# Mutating a nanobody against an Oligoflexus response regulator

The target is a response regulator from Oligoflexus sp., possibly a single domain of it: MGRILAVDDSEVILAELQTILKKDGHEVFVAPNGAAGVAMAQQVAPLDVIITDFNMPEMNGVELTQAIKKDSRFSQTSIVMLTTENSTELRKQGLDAGVRVWIVKPVHGESLCKVIGKLLKPKAA

The starting nanobody, numbered sequentially along the chain rather than by an antibody scheme, is: QVQLVESGGGLVQAGGSLRLSCAASGRTSSIQLMGWFRQAQGKEREFVATIDLLNGKTYYTNSVKGRFTISRDDATNTVYLQMNSLKPEDTAIYYCAASDFFIAGLLTTAAGYDYWGQGTQVTVSS

Computed backbone of the complex, before any changes:
Amino acid sequence: MGRILAVDDSEVILAELQTILKKDGHEVFVAPNGAAGVAMAQQVAPLDVIITDFNMPEMNGVELTQAIKKDSRFSQTSIVMLTTENSTELRKQGLDAGVRVWIVKPVHGESLCKVIGKLLKPKAA
Amino acid sequence: QVQLVESGGGLVQAGGSLRLSCAASGRTSSIQLMGWFRQAQGKEREFVATIDLLNGKTYYTNSVKGRFTISRDDATNTVYLQMNSLKPEDTAIYYCAASDFFIAGLLTTAAGYDYWGQGTQVTVSS
């Protein structure tokens, strides 16, 4: 159904996301850090959704969002922040950078799939 | 994983007041939004009011601004809807809604909320 990139420095989280999202019928790409995430996005474009962690060394999830949103190929790509951070200031920074959905870990797989489905709704609508 | 229980509905004369309560229980630490929707007979569920639990900002549909106030009690994970100057058109089943997710652009639509109460009837007689 959708083309999804998951970016997280935890191999366990990436494996879980891959399992959940593939079972829900999506094509899933993974990257272990922000820089690898940007490179993967460029390789596999187009993408419908990018799910990123906030806390990653060198390039955090907000910086990743900023880098992705500079490229017009991803103007319609929904950025989902999946993070342990629950501060008002960080959420504001993410939203200002172009994050569409803010999710505080842990997330139930069924709930995540529902949100992804909402984001994959048709273009002109 | 999260349960929402509404209370405070009932029958009231036009011009009167009611206060609705919504108590959240279960895994509530990740909830970012709590609010109220309503559904009149024969109509679709519509947004009434919501509060952003991280920053305290409140949002209202236009027809209730100045009459309804949403507030919260963080100690008890409870959200209130104070409804003043009630009108017959306010008659509806009022539903509490909550979300773990903050989805930009969906704060005032049902699609932005994952948890729902069973609803409480508010009837405003003329």

All structures and outcomes described here are model predictions, and none has been tested by experiment.

1. According to the model, F102Y and D114N, both in the binder's CDR3, together probably raise affinity for the target. Y102 does what the phenylalanine did: its ring rests against target R91 and L95, and its backbone hydrogen-bonds to the backbone of W102, on a target strand. N114 gives up the aspartate's salt bridge to target K118 and only grazes target S111. These contacts do not explain the gain, and neither mutation can be credited alone. This variant becomes the parent, the design on which further mutations are made.

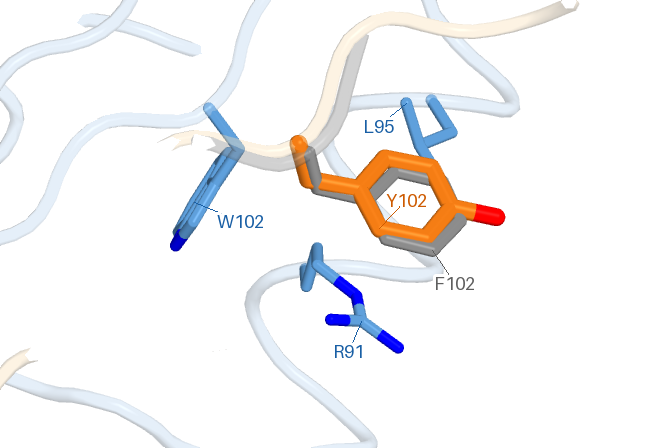
F102Y beside target R91, L95 and W102, with the old side chain in gray, the new one in orange and target residues in blue. Dashes in these pictures mark polar contacts in a single prediction; some don't hold up in repeat predictions, and the text doesn't count them.

2. The predicted effect of Y102K with A104Y, both in CDR3, is to reduce binding sharply. In the parent, Y102 covers target R91 and L95, while A104 sits against target R100 and hydrogen-bonds to it through its own backbone. The model cannot place the variant reliably, so its contacts are unknown. Lysine brings a positive charge near R91, and tyrosine may be too large for the alanine's site; either could be responsible. The parent is kept.

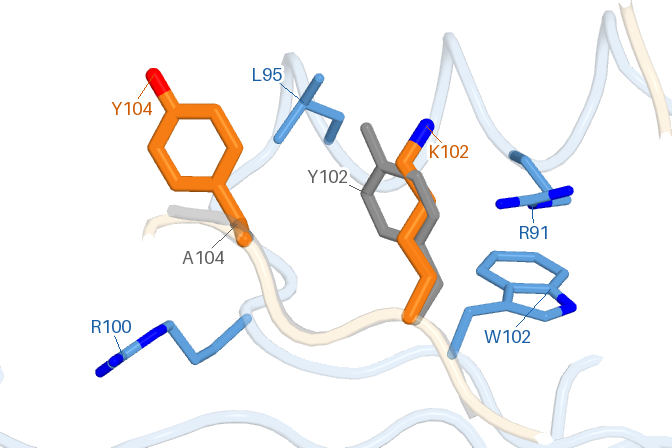
Y102K and A104Y, with target R91, L95, R100 and W102.

3. The Y102R variant is computed to be strongly detrimental. It too has no dependable position on the target, and here a single mutation is enough. The likely reason is that a flat ring suits the surface formed by target L95 and the long side chain of R91, whereas arginine is flexible and would be repelled by R91. The lysine in variant 2 may suffer in the same way. Y102 stays.

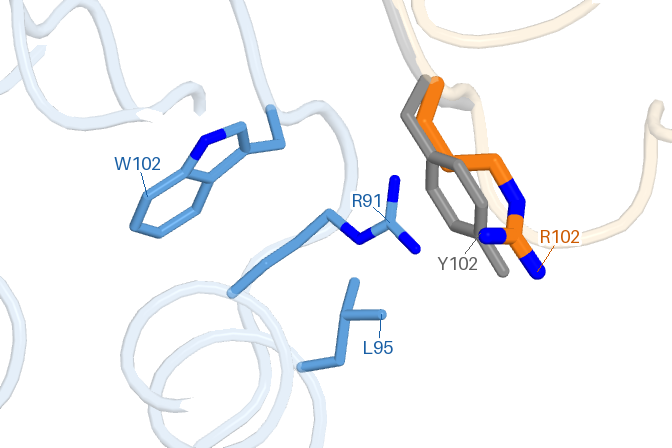
Y102R, with target R91, L95 and W102.

4. In the A111P variant, predicted recognition of the target is about equal to that of the parent. A111, in CDR3, touches target K118 and accepts a hydrogen bond from it through the backbone. Proline loses the close contact but keeps the bond, as expected of a residue that still has a backbone carbonyl. The position appears tolerant, but with no clear gain the parent is unchanged.

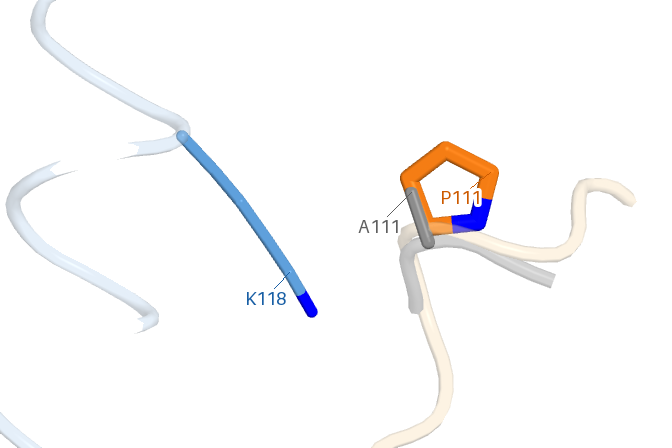
A111P, with target K118.

5. According to the model, I103Y probably lowers affinity by a wide margin. Binder I103 lies against target V101, between the two CDR3 residues that hydrogen-bond to the target's backbone. With tyrosine there, no reliable arrangement of the complex emerges. A compact aliphatic side chain suits a valine neighbor, and a long ring with a polar tip may pry this stretch away from the target. I103 is retained.

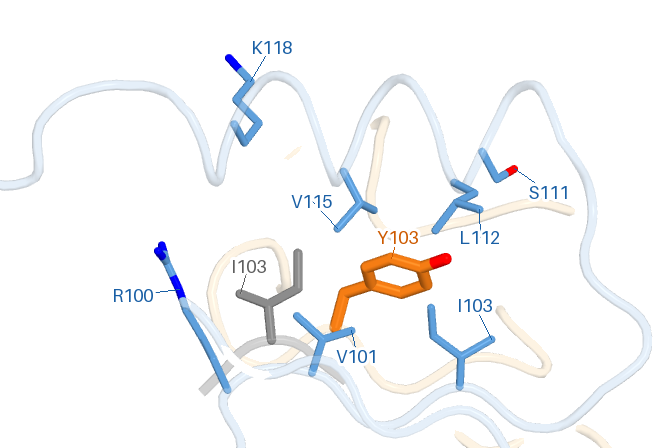
I103Y, with target residues including V101, I103 and V115.

6. What D100Y and F101V do together in CDR3, as modelled, is reduce binding. Position 100 only brushes target W102, I103 and V104, whether it holds aspartate or tyrosine. V101 touches target I103 and V115, just as F101 does. The partners are thus unchanged and offer no clear explanation. Valine may fill the hydrophobic site less completely than a ring, but the loss could also come from D100Y. Neither mutation is adopted.

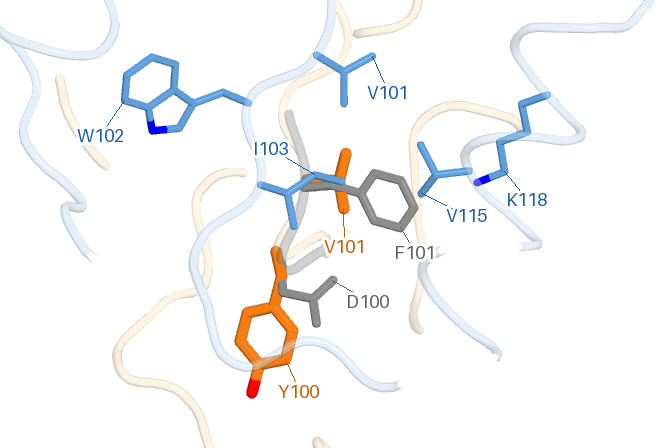
F101V and D100Y, with target V101, W102, I103, V115 and K118.

7. For the variant combining D52F in CDR2 with F101Y and Y102D in CDR3, the computed verdict is strongly detrimental. The model finds no convincing way to seat it. D52F removes a salt bridge to target R91, and Y102D replaces the ring on R91 and L95 with a short, charged group. F101Y adds a hydroxyl to the ring that meets target I103 and V115. The first two are the more drastic changes chemically, but their shares cannot be separated. The parent stands.

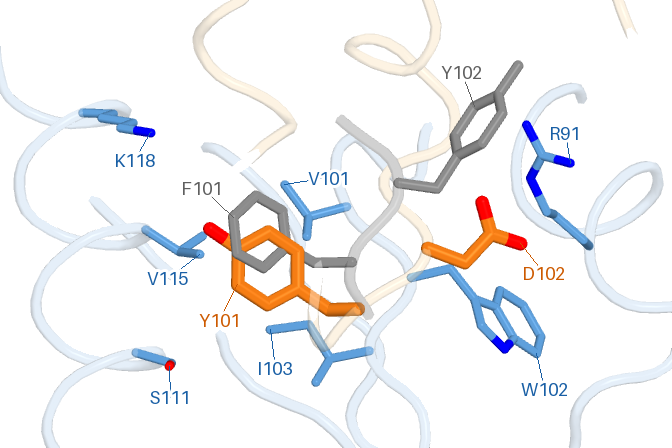
F101Y and Y102D, with target residues including R91, I103 and V115.

8. With S30N in CDR1 and F101L in CDR3, modelled recognition of the target roughly matches that of the parent. N30 lies against target V104, as the serine does, and L101 preserves the contacts with target I103 and V115. A fairly large aliphatic side chain therefore seems an adequate substitute for the ring at 101, unless the two mutations offset each other. The pair is not carried forward.

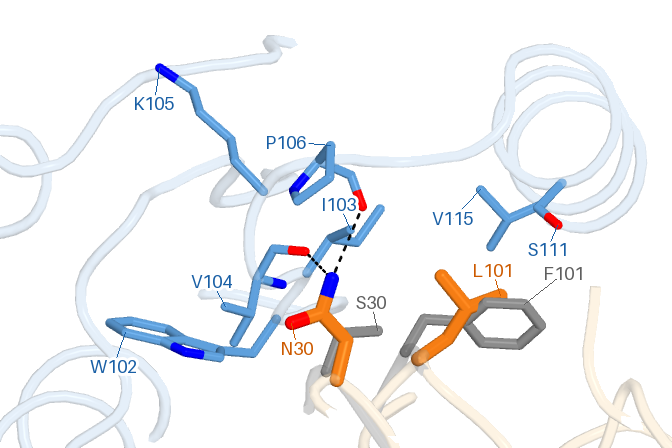
F101L and S30N, with target residues including I103, V104 and V115.

9. According to the model, D52Y in CDR2, with D100I and Y113S in CDR3, probably lowers affinity greatly. The variant's placement is too uncertain for contacts to be read. In the parent, D100 only skims the target strand and Y113 only skims target K118, whereas D52 forms the salt bridge to target R91. Losing that bridge is the most obvious suspect, although the other mutations could disturb the shape of CDR3. All three are discarded.

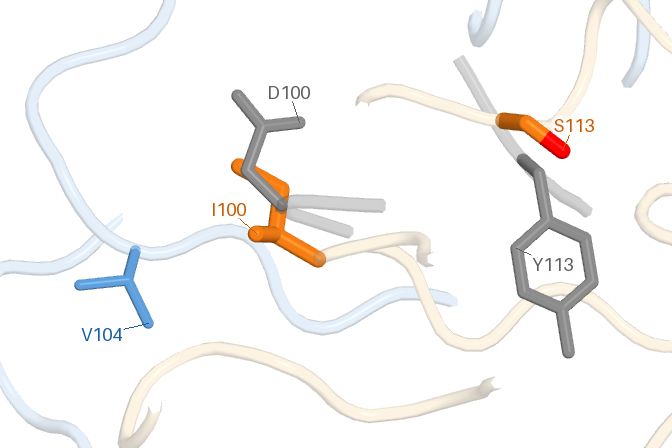
D100I and Y113S, with target V104.

10. The predicted effect of S30D with F101L is to reduce binding severely. D30 still lies against target V104, while L101 touches target I103 but no longer V115. This variant differs from variant 8 only in having aspartate rather than asparagine at binder position 30, so the gap between them belongs to that residue. The two are nearly the same size, which points to charge: a carboxylate is costly to strip of water beside a valine. The parent is kept.

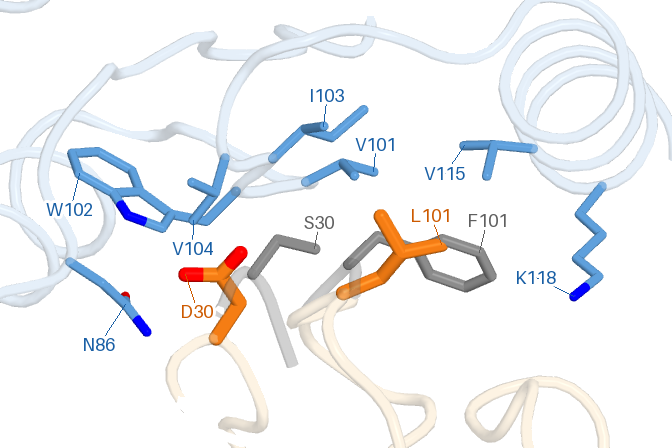
F101L and S30D, with target residues including I103, V104 and V115.

11. The D52N variant is judged strongly detrimental by the model. Asparagine keeps the approximate shape of aspartate but cannot form its salt bridge with target R91, and the complex can no longer be modelled with assurance. That so conservative a mutation costs so much suggests that the negative charge itself matters. Its removal may also account for much of the loss in variants 7 and 9. D52 stays.

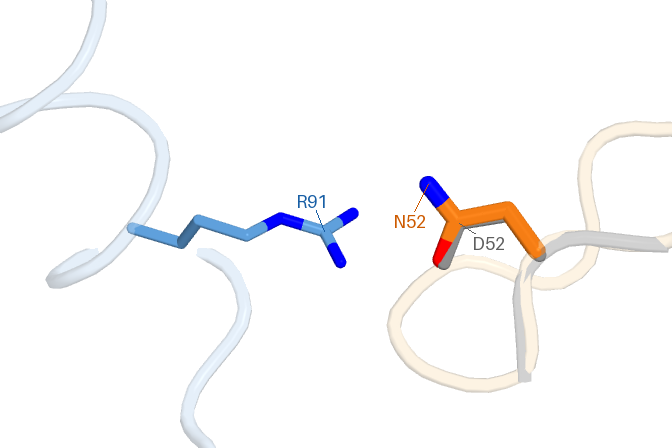
D52N beside target R91, with the variant superimposed on the parent's pose.

12. In the A104G variant, predicted recognition of the target is poorer than in the parent. Glycine keeps the backbone hydrogen bonds to target R100 but loses the contact that the alanine makes against that residue. The methyl group evidently contributes, perhaps both by filling a small space and by making CDR3 less flexible than it is with glycine. A104 is retained.

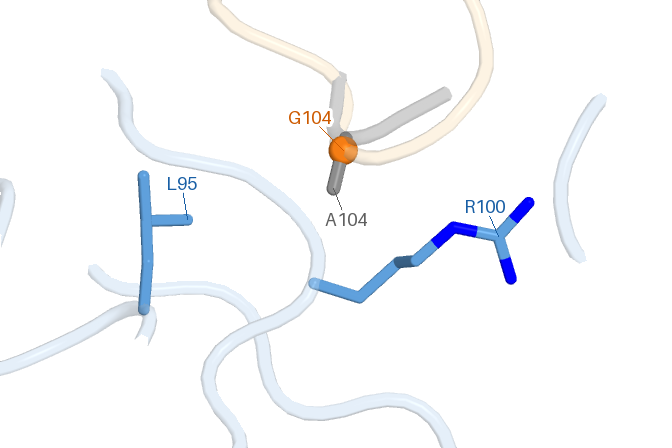
A104G, with target L95 and R100.

13. According to the model, S30N and Q32L in CDR1, with F101Y in CDR3, probably raise affinity. Where S30 simply touches target V104, N30 hydrogen-bonds to the backbone of target V104 and P106. L32 trades the glutamine's hydrogen bonds, to target R91 and the W102 backbone, for nonpolar contact with W102. Y101 keeps its hold on target I103 and V115, also touches S111, and hydrogen-bonds to K118, a good use of a ring with a polar tip. Nearby, binder D100 gains a hydrogen bond to target S111, and binder L54 exchanges a backbone hydrogen bond to target T88 for close contact with S87 and T88. No mutation is isolated, and N30 does not make these bonds in variant 8, so context seems to matter. The triple variant becomes the parent.

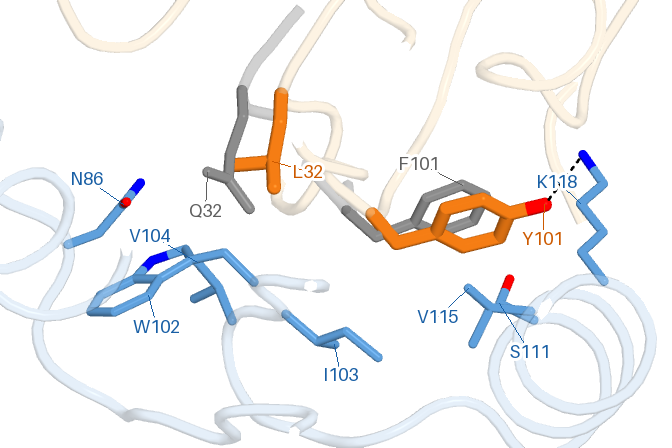
F101Y and Q32L, with target residues including W102, I103, S111, V115 and K118.

14. What L106E does, in the prediction, is strengthen binding. The CDR3 leucine hardly reaches target R100, whereas glutamate forms a salt bridge with it. A hydrophobic side chain that contributes little is thus replaced by one that complements a charged loop residue, which is the likely source of the gain. E106 is carried forward in the new parent.

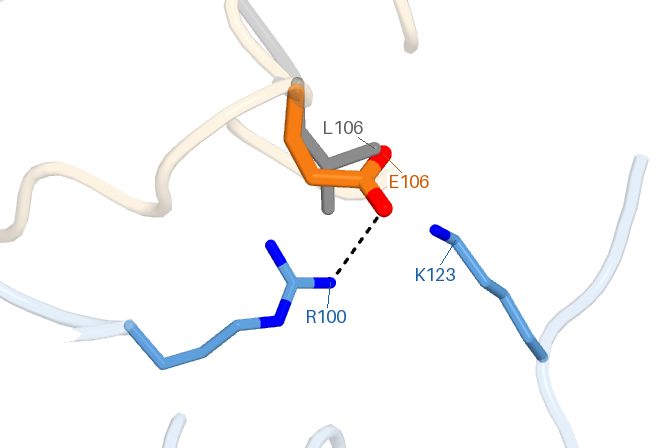
L106E, with target R100 and K123.

15. The variant with L107A and A111L, both in CDR3, is computed to be beneficial. Position 107 has no lasting contact with the target before or after. L111 keeps the backbone hydrogen bond to target K118 and adds side-chain contact with it, which A111 lacks in the current parent. Leucine suits the hydrocarbon stem of a lysine, so this is a plausible explanation, though an indirect effect of L107A cannot be excluded. Both mutations join the parent.

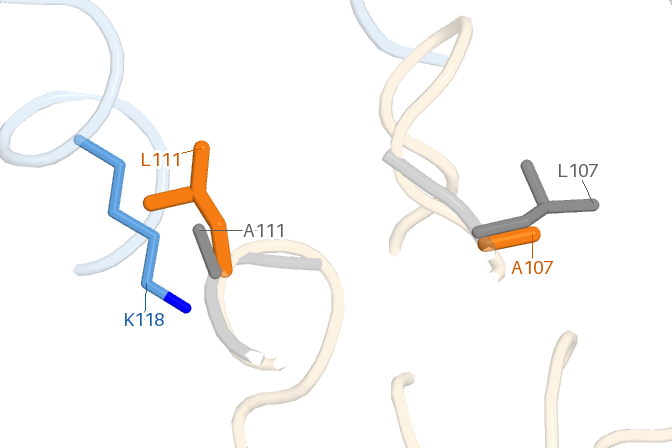
A111L and L107A, with target K118.

16. In the D52Y variant, predicted recognition of the target is far poorer than in the parent. The salt bridge to target R91 gives way to a glancing contact, and neighboring binder L54 loses its contacts with target T88 and R91. The bulky, neutral ring appears to loosen this part of CDR2, in keeping with the losses seen whenever D52 is replaced. The mutation is rejected.

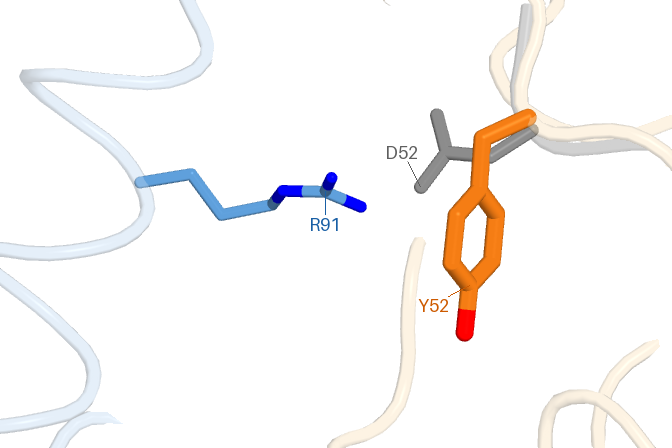
D52Y, with target R91.

The best design overall is variant 15, which carries S30N, Q32L, F101Y, F102Y, L106E, L107A, A111L and D114N. It is predicted to bind far better than the starting nanobody, and its interface is modelled with confidence.

Its sequence is: QVQLVESGGGLVQAGGSLRLSCAASGRTSNILLMGWFRQAQGKEREFVATIDLLNGKTYYTNSVKGRFTISRDDATNTVYLQMNSLKPEDTAIYYCAASDYYIAGEATTALGYNYWGQGTQVTVSS

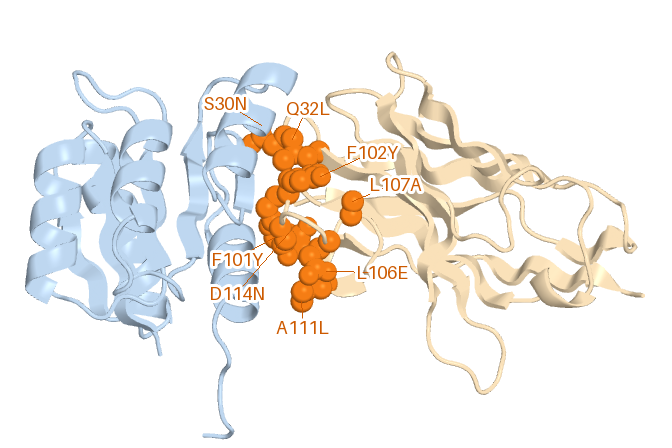
The whole final complex, with the target in pale blue, the binder in pale orange and the side chains that differ from the start as orange spheres.

For this target, the predictions favor a binder whose CDR3 lies along the strand from target V101 to V104, with backbone hydrogen bonds to target W102 and R100. That stretch of the binder does best with a large hydrophobic residue at 101 against target I103 and V115, where tyrosine can also reach K118. It favors an aromatic ring at 102 over target R91 and L95, a compact isoleucine at 103 against target V101, and alanine at 104 beside target R100.

Around this core, the predictions favor acidic partners for two target arginines: binder D52 for R91 and binder E106 for R100. With less certainty, since they arrive in combinations, they favor neutral asparagine at binder position 30 near target V104 and P106, leucine at 32 against target W102, and leucine at 111 against target K118. The changes they most clearly disfavor in the binder are loss of the charge at 52, a negative charge at 30, a positive charge at 102, a bulky ring at 103 and glycine at 104.